Student: How does a binder grip a surface made mostly of β-strands, where greasy side chains alternate with threonines and charged groups? That is the problem posed by this site on 7,8-dihydroneopterin aldolase from Candidatus Peregrinibacteria.

The target is: MSDLLTITDLELWTHIGVPKEERETEQRILVTVEMEIDAKAAAKSDDVKKSVNYSDVTNDLKELAKKERKTIERFAEDVAQMILKKYKTTAVTVTVKKFAIPGARHVTLTIIRTK

The starting nanobody is: EVQLVESGGGVVQPGGSLRLSCAASGFKSSLGFLYWYRQAAGIERELIASIISVVGINYVDSVKGRFTISRDNSENTMYLQMNSLRAEDTGLYYCARLGANAPILNGKLLGATLYWGQGTLVTVSS

Predicted starting complex, target first:
Amino acid sequence: MSDLLTITDLELWTHIGVPKEERETEQRILVTVEMEIDAKAAAKSDDVKKSVNYSDVTNDLKELAKKERKTIERFAEDVAQMILKKYKTTAVTVTVKKFAIPGARHVTLTIIRTK
Amino acid sequence: EVQLVESGGGVVQPGGSLRLSCAASGFKSSLGFLYWYRQAAGIERELIASIISVVGINYVDSVKGRFTISRDNSENTMYLQMNSLRAEDTGLYYCARLGANAPILNGKLLGATLYWGQGTLVTVSS
């Protein structure tokens, strides 16, 4: 059995888009991450160092958003790989919503990655 | 060995309710893209509901408002609550799970191998 720690619809501003003109200004994206963790150890010791520190994850996501990218696929992959490399997680689901497509409310990409 | 096992099917009258369960075992992670499909006699298997993330639950129009998909990660089990059942809901109901790392773009699965259960029969008749 495994526990999930989730950060839902974190608002990030980033330079993203295939056309160069689209990347010239920041765009709002919403990022959701679901991280498979073992919460039992942190709960037993009441020690955040035994679990994933979601404030640190949030700050890392904000730092990651500072880099320019062409595709939400690249963004989602970079998020997944950063989380799997830096945190004690065995799997992560990443959802990115982007709002700059004419005729659509948004585009949504969801990926799952495992160690 | 990965397995998906559906249960909860049966015979009900129109307007009745059933709750289907899909128990998963043998998977390395509780994370996964989860789906319910149904198949009526002589018709292709139809996707009716999905959970792809905490923010990604989708239904086809014919079941919206009547069916509710949910999951219990601690039990590694997915559910389909079916209310206000109609004769056209009769069919074999399958749960399915994406086994690895395929992206979902706007609700569309982009290349993937799904793991399937054996199905559970739902019959809606008077």
């Amino acid at each position: 059995m495994s526990d999930l720690l989730t950060i839902t619809d974190l608002e990030l501003w980033t330079h993203i888009g295939v056309p160069k003109e689209e990347r010239e200004t920041e765009q709002r994206i919403l990022v959701t991450v679901e991280m498979e963790i073992d919460a039992k150890a942190a709960a037993k010791s009441d020690d955040v160092k035994k679990s994933v520190n979601y404030s640190d994850v949030t700050n890392d996501l904000k730092e990651l958003a500072k880099k320019e990218r062409k595709t939400i696929e690249r963004f989602a992959e970079d998020v997944a790989q950063m989380i799997l490399k830096k945190y004690k997680t065995t799997a992560v689901t990443v959802t990115v919503k982007k709002f700059a497509i004419p005729g659509a409310r948004h585009v949504t990409l969801t990926i799952i990655r495992t160690k | 060995e990965v397995q998906l096992v559906e249960s909860g099917g049966g015979v009900v009258q129109p307007g009745g309710s059933l709750r289907l369960s899909c128990a998963a075992s043998g998977f390395k992670s509780s994370l996964g893209f989860l789906y319910w499909y149904r198949q009526a006699a002589g018709i292709e298997r139809e996707l009716i509901a999905s959970i792809i993330s905490v923010v990604g639950i989708n239904y086809v129009d014919s079941v919206k408002g009547r069916f509710t998909i949910s999951r219990d990660n601690s039990e590694n089990t997915m559910y389909l609550q079916m209310n206000s059942l109609r004769a056209e809901d009769t069919g074999l109901y399958y749960c399915a799970r994406l086994g690895a790392n395929a992206p979902i773009l706007n609700g569309k699965l982009l290349g993937a191998t799904l793991y399937w259960g054996q199905g559970t029969l739902v019959t809606v008749s008077s």

Tutor: Such a surface offers side chains to pack against and backbone groups to hydrogen-bond with, and any polar atom that gets buried needs a partner. All structures here are predicted, and the binding verdicts are computed from them, not measured. Numbering is sequential along each chain rather than by an antibody scheme.

Student: Is there any binding benefit from N101D with N106D, in CDR3?

Tutor: No predicted benefit, and no harm. Binder Asn101 rests against target Arg113, whereas Asp101 only grazes it. Asn106 contacts target Val107 and hydrogen-bonds to Thr108, but Asp106 keeps no stable contact. Gains elsewhere, including a salt bridge from binder Arg71 to target Glu34, may compensate. The start remains the working design.

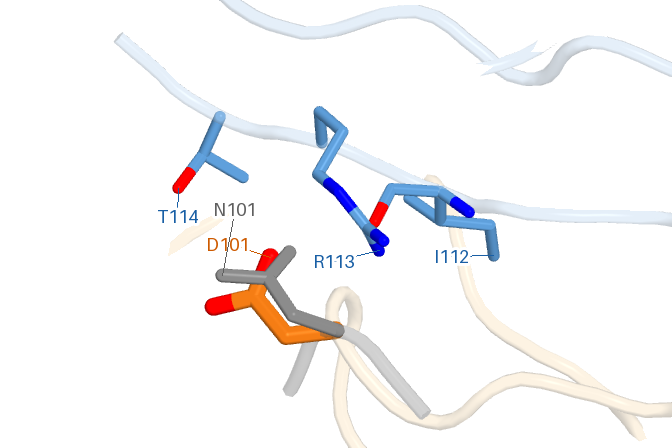
N101D is shown with the old side chain gray, the new one orange, and target Ile112, Arg113 and Thr114 blue. Each close-up shows one of several predicted models, with close polar atoms joined by dashes; the description keeps to bonds found in a majority of the models.

Student: Is V55N worth synthesizing if my goal is tighter binding?

Tutor: No, it is predicted to bind worse. Val55 in CDR2 lies against target Thr32 and Thr95, and the variant cannot be placed reliably. A polar amide is probably a poor substitute for valine against the threonine methyl groups.

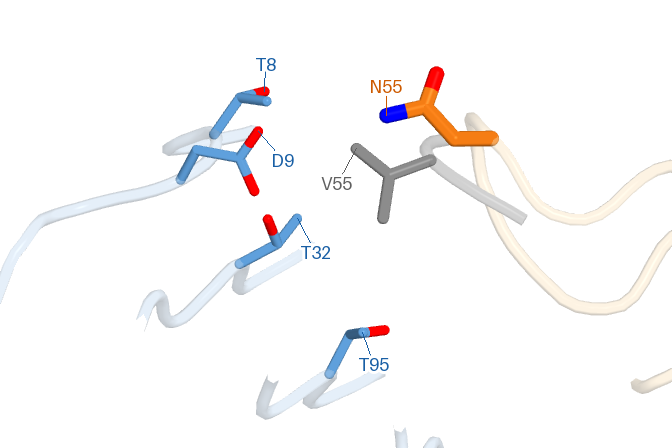
V55N is shown with target Thr8, Asp9, Thr32 and Thr95.

Student: Characterise the effect of P103T with I104A.

Tutor: Favourable: modelled binding improves, and both enter the working design. In CDR3, Pro103 only skims the target, while Thr103 settles against target Ile111. Ala104 preserves the backbone hydrogen bond that Ile104 makes with target Thr110, and binder Ala102 gains one with target Ile112. The loop may pair better with this strand, though neither change can take the credit alone.

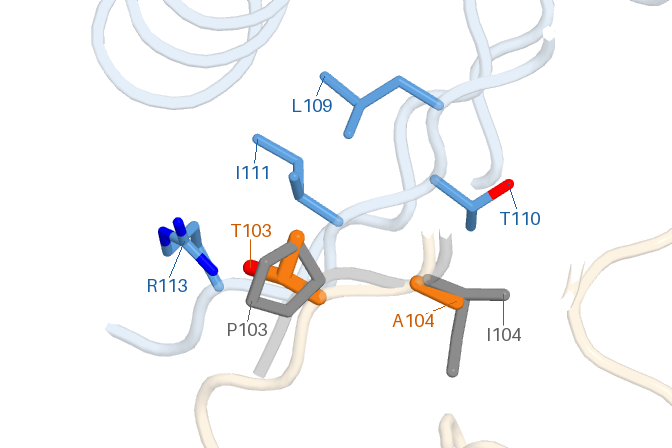
P103T and I104A are shown with target Leu109, Thr110, Ile111 and Arg113.

Student: Where does L31R with F33Y stand relative to the working design?

Tutor: Far behind in predicted binding. In CDR1, Leu31 nestles among target Leu4, Glu36, Ala91 and Val92, while Phe33 covers target Thr110 and Ile112. The variant has no dependable bound arrangement. Burying a charge or an extra hydroxyl could be costly, but this step cannot separate the two.

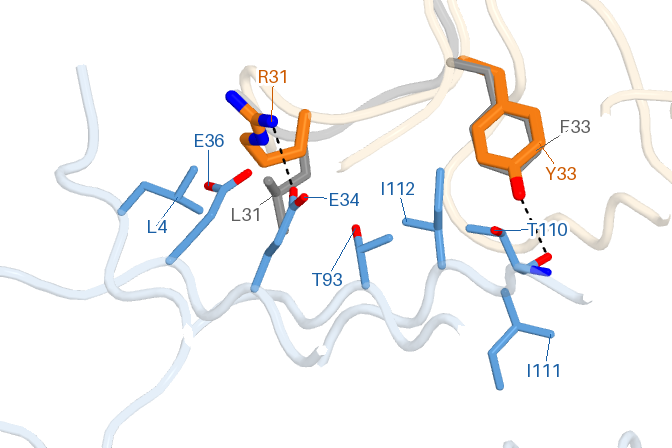
L31R and F33Y are shown with target residues including Leu4, Glu36, Thr110 and Ile112.

Student: Categorise V54L: affinity-enhancing, affinity-reducing or affinity-neutral.

Tutor: Affinity-reducing, by prediction. Val54 in CDR2 leans on target Glu34 and hydrogen-bonds to it through its own backbone. With leucine, the docking becomes uncertain. Leucine branches farther from the backbone, a shape that may fit poorly here.

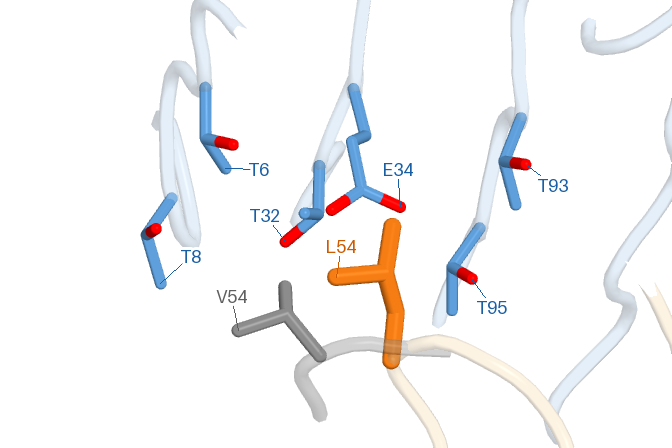
V54L is shown with target residues including Thr6, Thr32 and Glu34.

Student: Predict the consequence of F33M with G56V for target engagement.

Tutor: Much stronger engagement is expected, and both are carried forward. Met33 covers target Thr110 and Ile112, as Phe33 does. In CDR2, Gly56 has no lasting contact, and Val56 just brushes target Thr95, Thr108 and Thr110. These contacts hardly explain so large a gain, although valine might stiffen the loop.

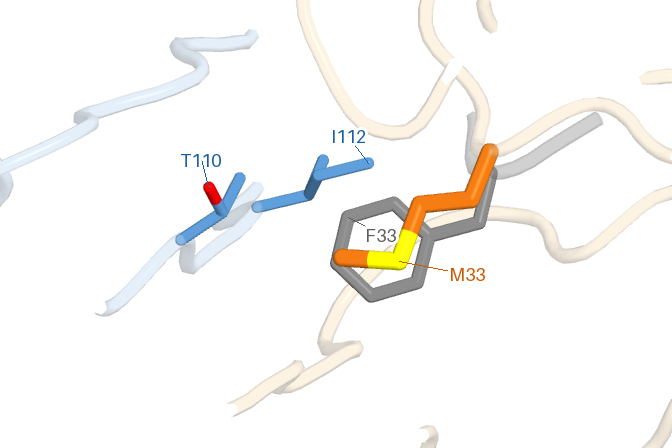
F33M is shown with target Thr110 and Ile112.

Student: Any binding benefit from M33F with A112G?

Tutor: Neither benefit nor harm is predicted, so the working design stays. Either side chain at binder position 33 meets target Thr110 and Ile112. The binder's own position 112, in CDR3, has no persistent contact as alanine or glycine. This points toward Val56 as the source of the previous gain, though the accompanying change leaves doubt.

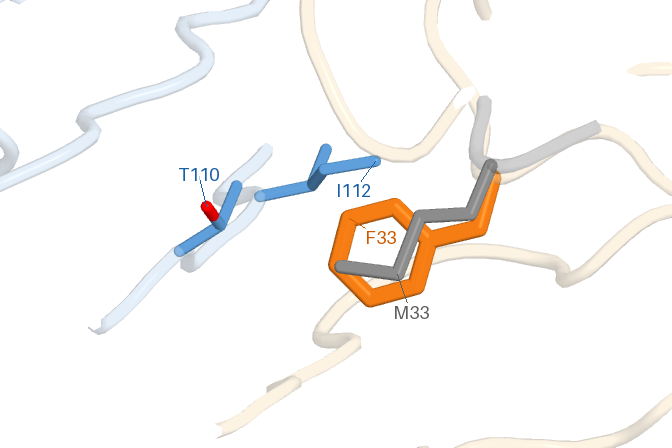
M33F is shown with target Thr110 and Ile112.

Student: Is S30G with N101G worth making for tighter binding?

Tutor: Probably not; computed binding looks unchanged. Ser30 in CDR1 hydrogen-bonds to target Glu36 through both side chain and backbone, and Gly30 retains the backbone bond. Gly101 keeps Asn101's backbone pairing with target Ile112 and adds a bond to Arg113. Both original side chains seem dispensable, but neither change is kept.

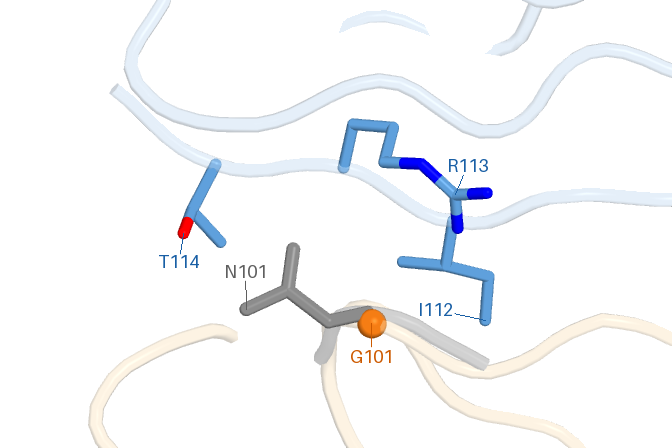
N101G is shown with target Ile112, Arg113 and Thr114.

Student: How would you characterise L31Q?

Tutor: Neutral: predicted binding is unaltered, and Leu31 stays. Gln31 still fits against target Leu4, Ala91 and Val92, and adds hydrogen bonds to Thr93 and the backbones of Glu34, Ala91 and Thr93. Those bonds may merely repay the cost of stripping water from the amide.

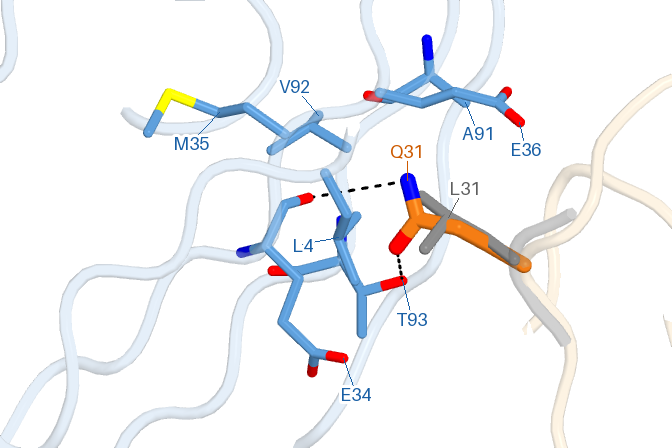
L31Q is shown with target residues including Leu4, Glu34, Ala91, Val92 and Thr93.

Student: Where does L98T stand against the working design?

Tutor: Ahead in modelled binding, so it is adopted. Leu98 in CDR3 has no stable target contact, and Thr98 only grazes target Ile112, while binder Asn101 loses its backbone bond to that residue. The contacts do not explain the improvement; perhaps the smaller side chain helps the loop settle.

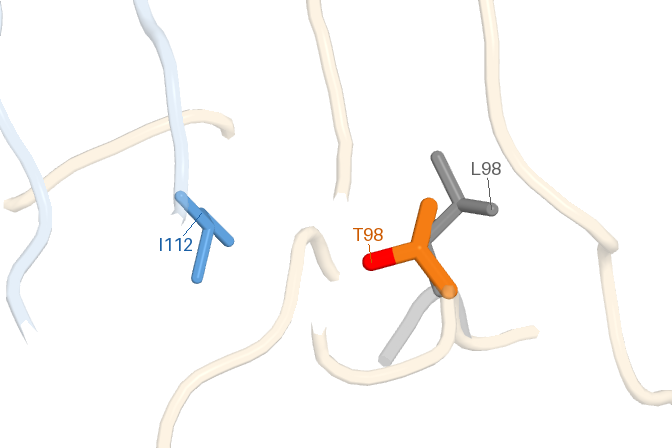
L98T is shown with target Ile112.

Student: Which affinity category fits S30K with N101R?

Tutor: Affinity-neutral, as computed, so neither is retained. Lys30 gives up serine's side-chain bond to target Glu36, keeps the backbone one and reaches the backbone of target Ser2. Where Asn101 makes only glancing contact, Arg101 lies against target Arg113. Repulsion between the positive charges may cancel the added contacts.

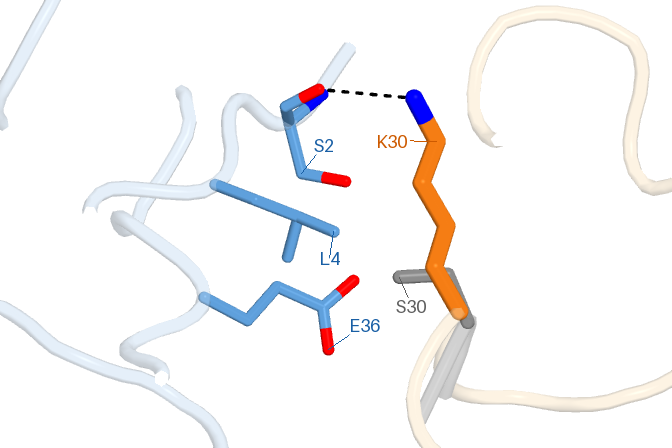
S30K is shown with target Ser2, Leu4 and Glu36.

Student: What do you predict for engagement with A104L?

Tutor: Weaker engagement is expected. Alanine and leucine both make the backbone bond to target Thr110, so no lost contact accounts for it. Given that the earlier gain includes replacing binder Ile104, a small side chain may suit this position best.

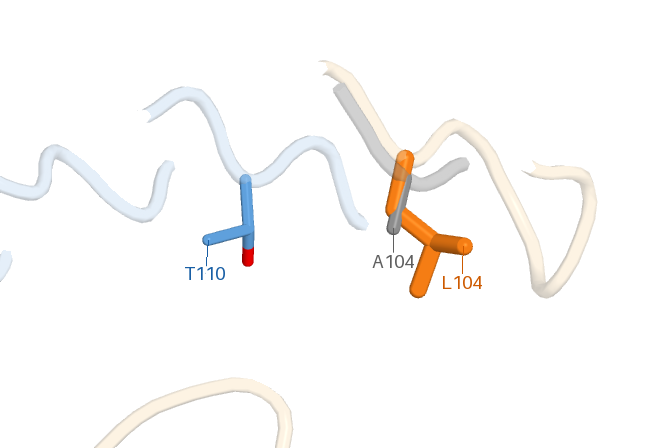
A104L is shown with target Thr110.

Student: Does L105Y bring any binding benefit?

Tutor: None is predicted, and no harm either. In CDR3, Leu105 and Tyr105 both rest on target Leu109. The ring apparently supplies comparable nonpolar surface, and the working design keeps leucine.

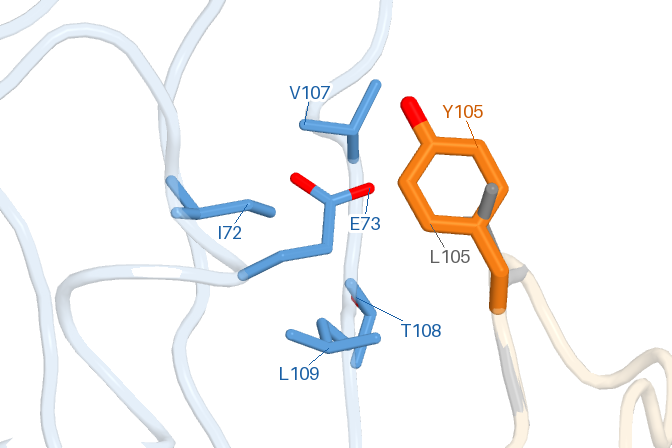
L105Y is shown with target residues including Val107, Thr108 and Leu109.

Student: Would A102W be worth synthesizing for tighter binding?

Tutor: No, its predicted binding is far worse. Ala102 in CDR3 sits snugly against target Ile112, with its backbone bonding to Ile112 and Arg113. Trp102 keeps the bonds but loses the packing, and binder Leu105 comes away from target Leu109. The bulky indole probably displaces the loop, outweighing contacts gained elsewhere.

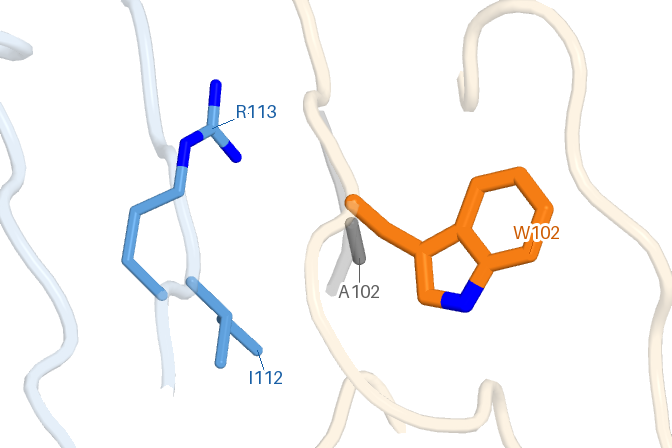
A102W is shown with target Ile112 and Arg113.

Student: Categorise V54I by its effect on affinity.

Tutor: Affinity-neutral in the predictions, so valine stays. Ile54 preserves the packing and backbone bond with target Glu34 and also reaches target Thr6. Isoleucine is tolerated where the equally large leucine fares worse, which suggests that branching at the β-carbon, shared with valine, matters more than size.

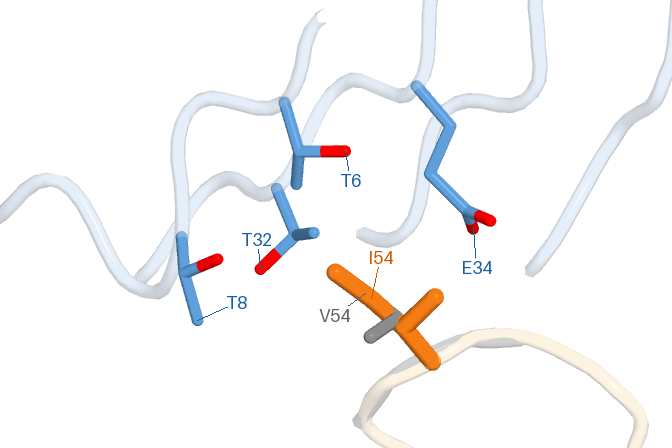
V54I is shown with target Thr6, Thr8, Thr32 and Glu34.

Student: Which design is best overall?

Tutor: The one carrying F33M, G56V, L98T, P103T and I104A. Its predicted binding is far better than the start's, and its interface is confidently modelled.

Its sequence is: EVQLVESGGGVVQPGGSLRLSCAASGFKSSLGMLYWYRQAAGIERELIASIISVVVINYVDSVKGRFTISRDNSENTMYLQMNSLRAEDTGLYYCARTGANATALNGKLLGATLYWGQGTLVTVSS

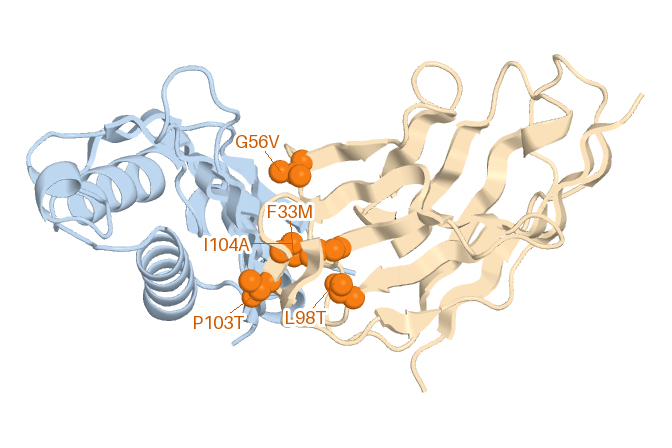
The whole complex is shown with the target pale blue, the binder pale orange and the side chains that differ from the start as orange spheres.

Student: What does this target want from a binder?

Tutor: The predictions favour a CDR3 that pairs backbone to backbone with a target strand: binder Ala102, Ala104 and Asn106 with target Ile112, Thr110 and Thr108. They prefer small side chains at binder positions 102 and 104, and threonine over leucine at 98. Thr103 packs against target Ile111, and either leucine or tyrosine at 105 covers target Leu109.

In CDR2 they favour β-branched nonpolar residues: valine or isoleucine at 54, valine at 55 and probably at 56, beside Ser53's hydrogen bond to target Thr95. In CDR1, Ser29 and the backbone at 30 hold target Glu36, position 31 takes leucine or glutamine, and 33 appears to accept methionine or phenylalanine.

They argue against bulk at binder positions 102 and 104, leucine at 54, asparagine at 55, and Arg31 combined with Tyr33. Extra hydrogen bonds do not necessarily improve predicted binding here; fit against the strands seems to matter more.